# Reshaping a nanobody against a cyanobacterial phospholipid-binding protein

The binder, a nanobody, covers a helix of mixed acidic and nonpolar side chains on a phospholipid-binding protein from Cyanobacteriota, together with loops near both ends of that target's chain.

Target sequence: MQSLVATGHTIRGVCYAKTNYLSQSIAALSAIPPERVGLNGEYDYYGLAKRIKTSFHGQVGREAVKQLTVKQRGSAVILSGQVDTLELLDQLVDLALHTEGTTHVEVHDVQVNVLELAQSVRVA

Starting binder: QVQLQESGGGLVQPGGSLRLSCAASGFALSGNTMYWVRQAPEKGLEWVSTILSVIGISYYKDSVKGRFTVSRDNAKNTLYLQMNSLKPEDAAQYYCAKLAGFPNSSRGILDSRGQGTQVTVSS

A model of the two together, with the target as the first chain:
């Protein structure tokens, strides 16, 4: 169930992953719960949050998420802070949802700096 | 195999309404930001509307704001564009499209689109 809402520049809510195959991925191949798999495959209590942060940095750059906080509560990913645009936040939530070990993403009052943006669309 | 199929275009008088449909297969709409774009003869593609993949908030080109509404039905995996108060300037081939990659600051490169559906507005 997807339940993100905007109130002014603030976004809040919860998005759930398609999790039918999570137990088949990491847990079936190791004793480590998927959300506790670290950056190098080792046990890491905060492995999911670290993998999410690394993925964000790689996909959109450190500058884009420098004011965004990524936390983990079990298999829940918690986002708070600020991002520049709704498109960026939407992409980050989607990326988090597709990271192994995530069951859902909680958006805790994330501020969006530019609320409305006309998109330029290019065809390749 | 990602496929998009637009329908619902036609001929209407100025002030009339049409509802366009975009049936998606090979991927789920609920996980993808979707776009409506249009192309008039001998013109480039023009952005019309966006609906965000997870958040579900919609954007509109200024000239259609208040007249057009994008929506989706995740159970039917179908995107819609309700067009009201149509004007001659809205006449175009309309396409739904899915974005490629992660546009960060400037890159709205379309990954896939359908064959389009023609909207004609005659006076």
């Amino acid at each position: 169930m997807q339940s993100l809402v905007a109130t002014g520049h603030t976004i809040r809510g919860v998005c759930y992953a398609k999790t039918n195959y999570l137990s088949q991925s990491i847990a079936a191949l190791s004793a480590i719960p998927p959300e506790r798999v670290g950056l190098n495959g080792e046990y890491d209590y905060y492995g999911l949050a670290k993998r999410i942060k690394t993925s964000f940095h790689g996909q959109v750059g450190r500058e884009a998420v420098k004011q965004l906080t990524v936390k983990q509560r079990g298999s829940a990913v918690i986002l708070s802070g600020q991002v520049d645009t709704l498109e960026l936040l939407d992409q980050l939530v989607d990326l988090a949802l597709h990271t192994e070990g995530t069951t859902h993403v909680e958006v805790h009052d994330v501020q969006v700096n530019v609320l409305e943006l006309a998109q330029s669309v290019r065809v390749a | 195999q990602v496929q998009l199929q637009e329908s619902g275009g036609g001929l209407v008088q100025p002030g009339g309404s049409l509802r366009l449909s975009c049936a998606a297969s090979g991927f789920a709409l609920s996980g993808n930001t979707m776009y409506w774009v249009r192309q008039a003869p001998e013109k480039g593609l023009e952005w019309v509307s966006t609906i965000l993949s997870v958040i579900g908030i919609s954007y509109y080109k200024d000239s259609v704001k208040g007249r057009f509404t994008v929506s989706r039905d995740n159970a039917k995996n179908t995107l819609y564009l309700q067009m009201n108060s149509l004007k001659p300037e809205d006449a175009a081939q309309y396409y739904c499209a899915k974005l490629a990659g992660f546009p960060n600051s400037s890159r709205g490169i379309l990954d896939s689109r359908g064959q389009g559906t023609q909207v004609t507005v005659s006076s």

All structures and outcomes are computed, with no experimental confirmation. Numbering is sequential along each chain, without an antibody scheme. Each mutant is built from and compared with the reference, the best design so far, initially the starting binder.

## 1. Positions 54 and 102

If the binder is changed from V to P at position 54 and F to T at position 102, it is predicted to bind less strongly. In the reference, CDR2 residue V54 rests against target C15, D90, V93 and D94, and its backbone hydrogen-bonds to D90. In CDR3, F102 meets target Q91. The mutant cannot be placed reliably, perhaps because proline lacks a backbone NH to donate and threonine offers less surface than phenylalanine. Neither change is kept.

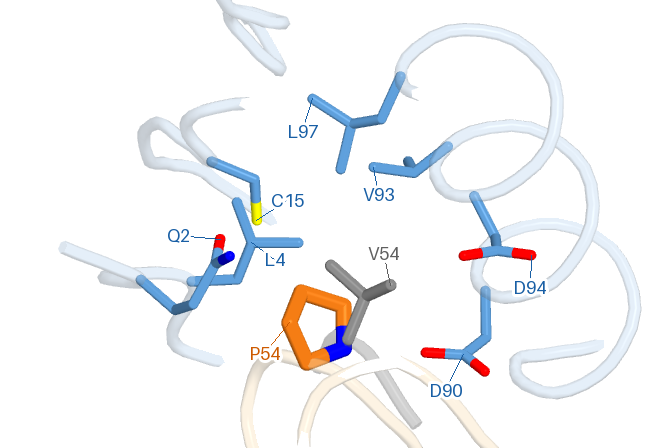
V to P at position 54, overlaid on the reference pose, with the old side chain gray, the new one orange and target residues including C15, D90 and D94 blue. Each close-up shows one of several predicted models, with close polar atoms joined by dashes; the text counts only contacts that most of the models share.

## 2. Positions 53 and 54

Changing S to G at position 53 and V to K at position 54 probably impairs binding, according to the prediction. Binder S53 hydrogen-bonds to target D90 through both side chain and backbone. Glycine removes the hydroxyl, while lysine brings a long, charged chain into a partly nonpolar site. No dependable arrangement emerges to separate these explanations, and the reference stays.

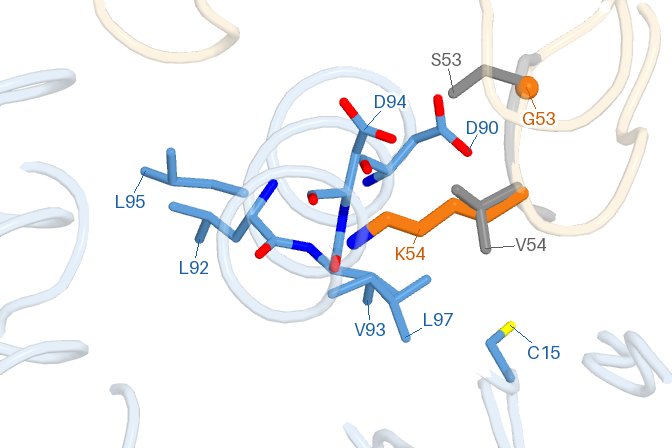
S to G at position 53 and V to K at position 54, overlaid on the reference pose near target D90, V93 and D94.

## 3. Positions 55 and 59

The mutant with I to Y at position 55 and Y to S at position 59 looks like a step backward in predicted binding. In CDR2, I55 nestles against target L4, L89 and D90, while Y59 covers target L86 and hydrogen-bonds to E87. The new geometry is uncertain, but tyrosine may crowd the first site and serine may fall short of the second. Both changes are dropped.

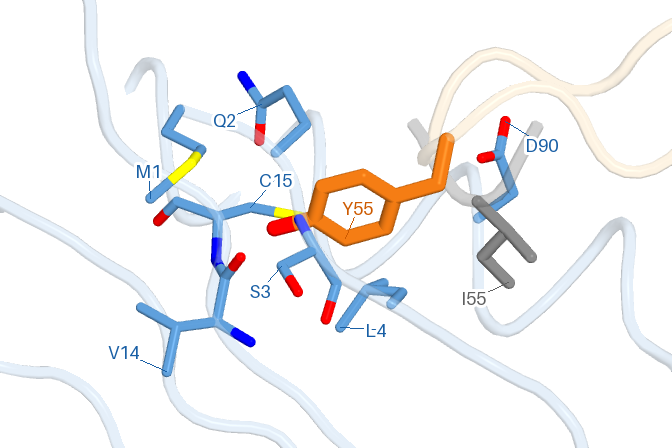
I to Y at position 55, overlaid on the reference pose near target L4, C15 and D90.

## 4. Positions 57 and 110

With I to N at position 57 and L to Y at position 110, the binder is expected to bind less strongly. Binder I57 leans on target L86, and CDR3 residue L110 lies against target V121 while pairing backbones with R122. A polar amide and a bulky ring could each disturb a nonpolar contact, although the mutant's placement is unresolved. The reference stands.

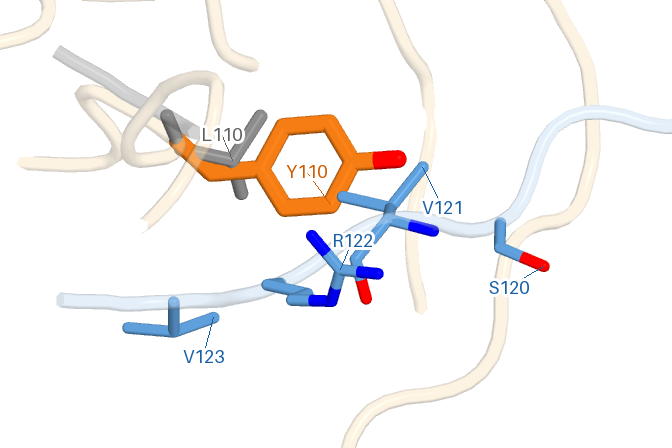
L to Y at position 110, overlaid on the reference pose near target V121 and R122.

## 5. Positions 33, 55, 57 and 106

Combining T to V at position 33, I to Y at position 55, I to W at position 57 and S to T at position 106 is predicted to impair binding. Valine lacks the hydroxyl of CDR1 residue T33, which bonds to target D90, and two aromatic rings may overfill the space around target L4 and L86. Binder S106 has no consistent contact to lose. Without a trustworthy complex the cause stays open, and the set is discarded.

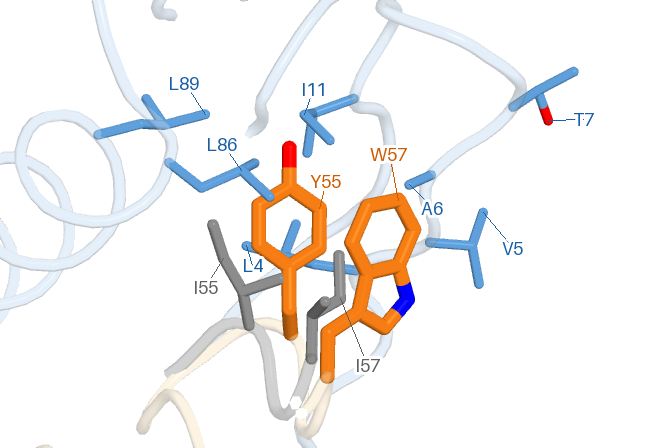
I to Y at position 55 and I to W at position 57, overlaid on the reference pose near target L4, L86 and L89.

## 6. Positions 55 and 102

The mutant carrying I to W at position 55 and F to S at position 102 looks like a setback in modelled binding. Tryptophan may be too large for the site beside target L4 and L89, and serine gives up the ring that meets target Q91. No convincing complex forms, and the reference remains.

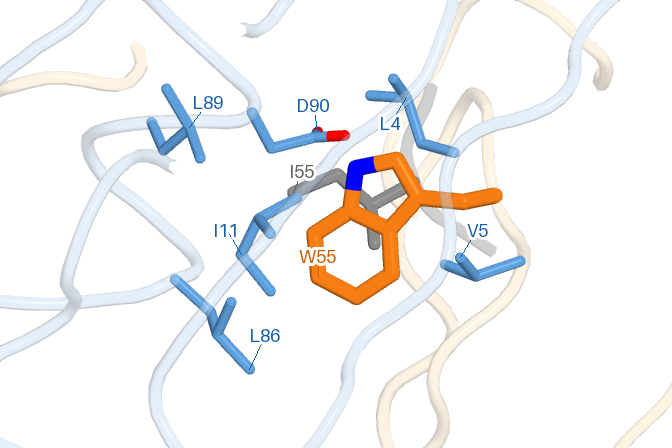
I to W at position 55, overlaid on the reference pose near target L4, L89 and D90.

## 7. Positions 108 and 109

If the binder takes G to E at position 108 and I to D at position 109, it is predicted to bind about as strongly. Both original CDR3 residues only graze the target's C-terminal tail. Binder D109 now forms a salt bridge with target R122, E108 brushes target S120, and binder P103 reaches target E87. The cost of stripping water from the charges may cancel the bridge's benefit. The reference is retained.

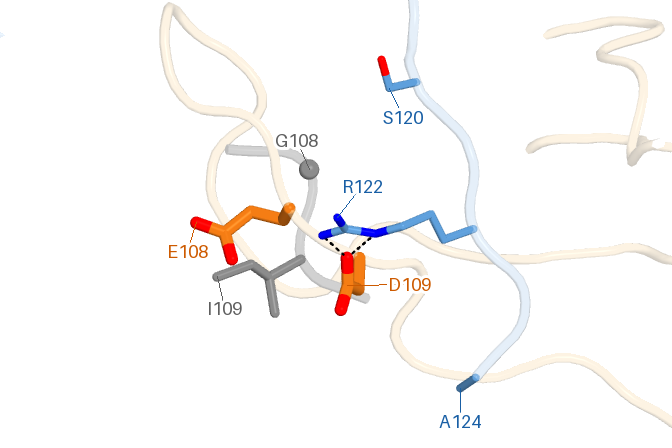
G to E at position 108 and I to D at position 109, with target S120, R122 and A124.

## 8. Positions 52 and 103

Changing L to E at position 52 and P to H at position 103 is expected to impair binding. Binder L52 sits against target L86, E87 and D90, whereas P103 has no regular partner. The mutant's position is uncertain, but a carboxylate between two acidic residues would plausibly be repelled. Neither change goes forward.

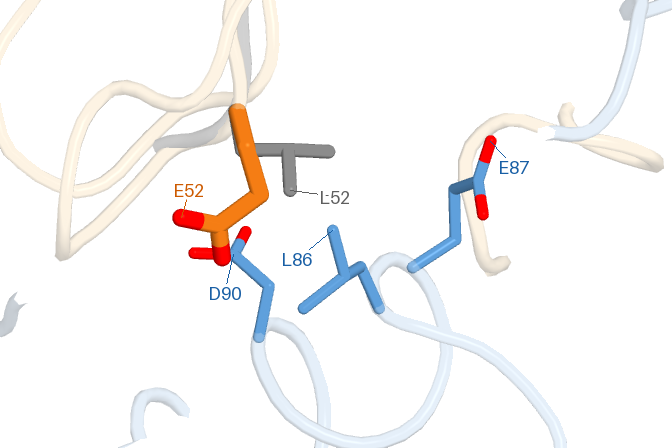
L to E at position 52, overlaid on the reference pose near target L86, E87 and D90.

## 9. Positions 101 and 110

The mutant with G to R at position 101 and L to I at position 110 looks like a large improvement in predicted binding. Binder I110 keeps leucine's contacts with target V121 and R122 and adds backbone pairing with A124. Binder R101 skims target Q91, where glycine had no lasting contact. The backbone of binder F102 now bonds to Q91, while V54 loses its packing against target D90.

Isoleucine favors an extended backbone, which may suit pairing with the tail, and replacing glycine may stiffen CDR3. Neither can be credited alone. This mutant becomes the reference.

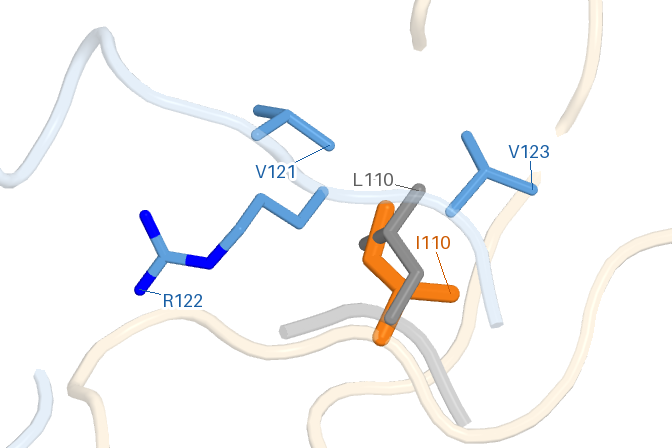
L to I at position 110 beside target V121, R122 and V123, with the old binder overlaid on the new pose.

## 10. Positions 55 and 107

Given I to V at position 55 and R to L at position 107, the binder is predicted to bind less strongly. Valine keeps the contacts with target L4 and D90 but no longer reaches L89, and L107 loses arginine's faint contact with target R122. Binder Y35 and I57 gain packing against target V121 and L4, respectively. Valine may underfill its site, though the lost charge could also matter. The reference holds.

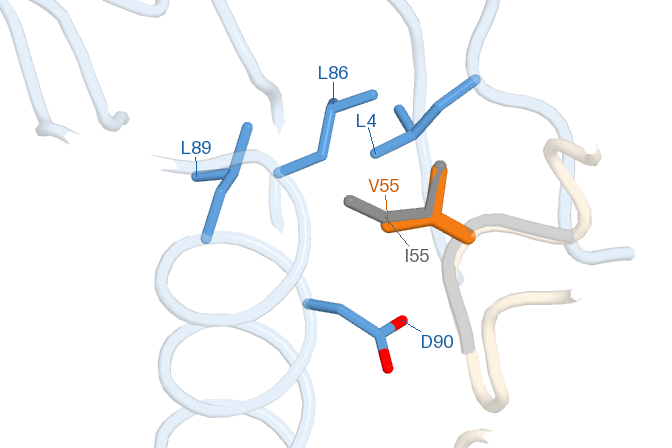
I to V at position 55, with target L4, L86, L89 and D90.

## 11. Positions 54, 55, 104 and 110

Together, V to N at position 54, I to E at position 55, N to L at position 104 and I to L at position 110 are predicted to impair binding severely. No reliable arrangement is found. Glutamate would put negative charge among target L4, L89 and the acidic D90, asparagine replaces a compact packing group, and leucine may forfeit the bond to target A124. Binder N104 has only glancing contacts to lose. All four are rejected.

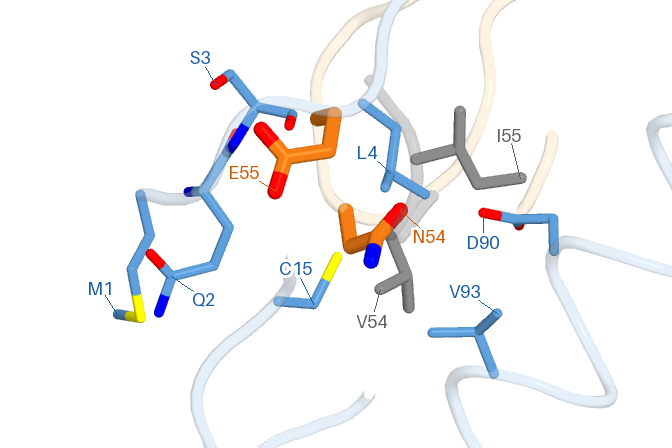
V to N at position 54 and I to E at position 55, overlaid on the reference pose near target L4, D90 and V93.

## 12. Positions 53 and 54

The mutant with S to A at position 53 and V to T at position 54 looks like an improvement in computed binding. Alanine surrenders serine's side-chain bond to target D90, but both backbone bonds survive. Threonine, shaped much like valine, still rests against target D94 and adds a hydrogen bond to it, a plausible source of the gain. Binder I55 also gains backbone pairing with target L4 and packing against V93. Both changes enter the reference.

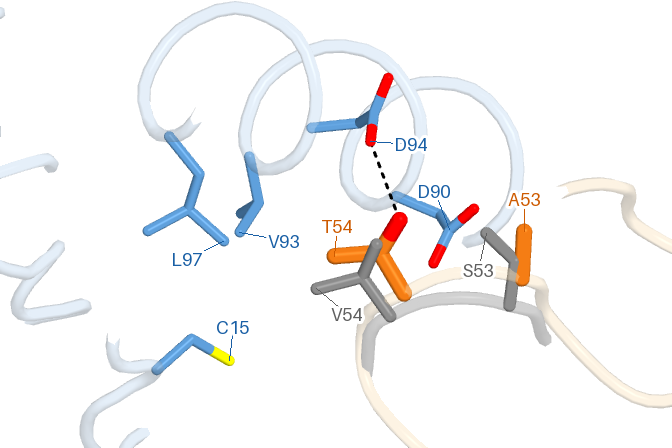
S to A at position 53 and V to T at position 54, with target D90, V93 and D94.

## 13. Positions 33 and 102

If changed from T to N at position 33 and F to I at position 102, the binder is expected to bind more strongly. The local contacts do not explain this: N33 loses threonine's hydrogen bond to target D90, and I102 loses light contacts with target Q59, V60 and Q91. Elsewhere, binder W47 and Y59 settle against target L117 and E116, respectively, suggesting a shift in seating. This mutant is the new reference.

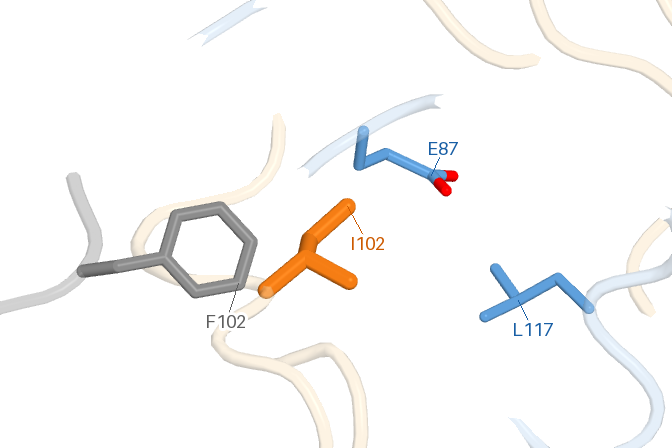
F to I at position 102 near target E87 and L117, with the old binder overlaid on the new pose.

## 14. Positions 104 and 108

Changing N to G at position 104 and G to A at position 108 probably makes little difference to predicted binding. Glycine gives up a marginal contact with target A64. Alanine meets target L117 and moves a backbone bond from R122 to V121. Binder R101 gains contacts, including a salt bridge with target E87, but I110 loses packing against target V121 and V123, as does Y59 against target E116. Gains and losses appear to balance, and the reference is unchanged.

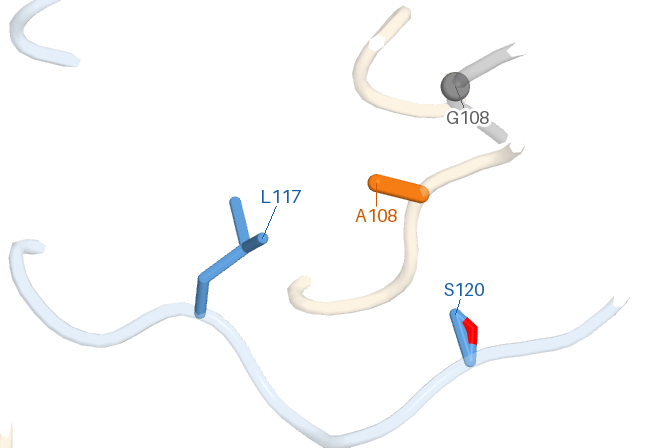
G to A at position 108, with target L117 and S120.

## 15. Positions 103, 105, 108 and 109

The mutant combining P to K at position 103, S to G at position 105, G to P at position 108 and I to E at position 109 looks like an advance in predicted binding. Two previously unengaged positions reach the target: K103 lightly around Q59 to G61, and G105 through backbone pairing with V60. Binder P108 trades glycine's backbone bond with target R122 for packing against E87. Binder E109 retains contact with target A124 and forms a salt bridge with R122.

Elsewhere, binder N33 bonds to target D90, R101 pairs with target D94, and I102 meets target L88, while binder I55, Y59 and I110 shed some packing. Relocating proline and glycine may reshape CDR3. The R122 bridge alone is a doubtful explanation, since mutant 7 forms one without net benefit. All four changes are carried forward.

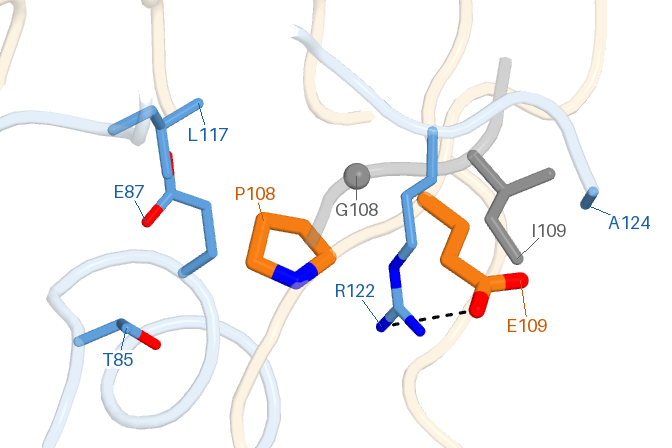
G to P at position 108 and I to E at position 109 near target E87, R122 and A124, with the old binder overlaid on the new pose.

## 16. Positions 55 and 56

With I to R at position 55 and G to Y at position 56, the binder is predicted to bind far less strongly. Binder I55 fits against target L4, D90 and V93, while G56 passes lightly over target Q2 and S3. Two large side chains may crowd this turn and disrupt its backbone bonds, though the mutant yields no credible placement. The reference is kept.

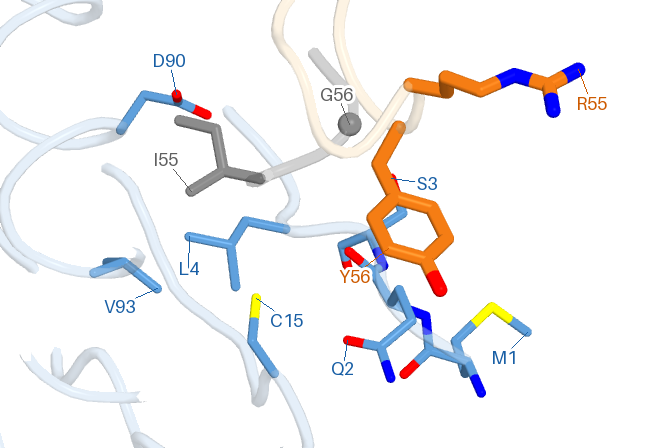
I to R at position 55 and G to Y at position 56, overlaid on the reference pose near target S3, L4 and D90.

## What the target wants from a binder

The best design overall is mutant 15, with a confidently modelled interface and far better predicted binding than the start.

Final binder: QVQLQESGGGLVQPGGSLRLSCAASGFALSGNNMYWVRQAPEKGLEWVSTILATIGISYYKDSVKGRFTVSRDNAKNTLYLQMNSLKPEDAAQYYCAKLARIKNGSRPEIDSRGQGTQVTVSS

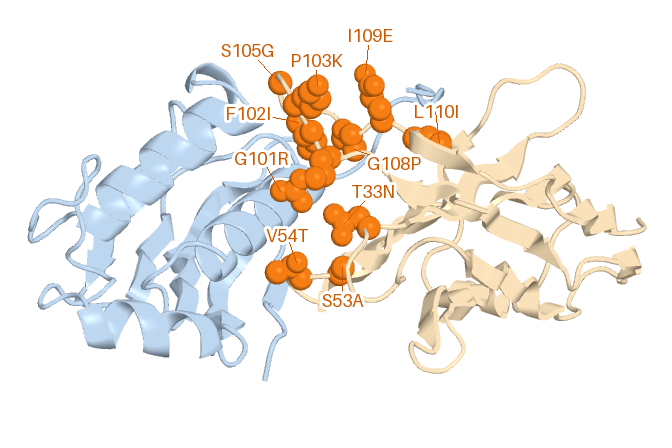
The final complex, with the target pale blue, the binder pale orange and side chains that differ from the start as orange spheres.

At the target helix, the predictions favor a CDR2 whose backbone bonds to target D90, with compact threonine at 54, aliphatic side chains at 52, 55 and 57, and binder N33, Y35 and Y59 hydrogen-bonding to the acids. Every mutant replacing I55 fares worse, although each carries other changes too.

Along the target's tail, they favor binder I110 for packing and backbone pairing, with E109 beside target R122 and nonpolar framework support from V37, L45 and W47. The preferred CDR3 also offers R101 to target D94, I102 to target L88, and glycine at 105 with proline at 108. These preferences come from combined changes. The predictions discourage bulky or charged residues at 54 and 55, proline at 54, and acidic side chains facing target E87 and D90.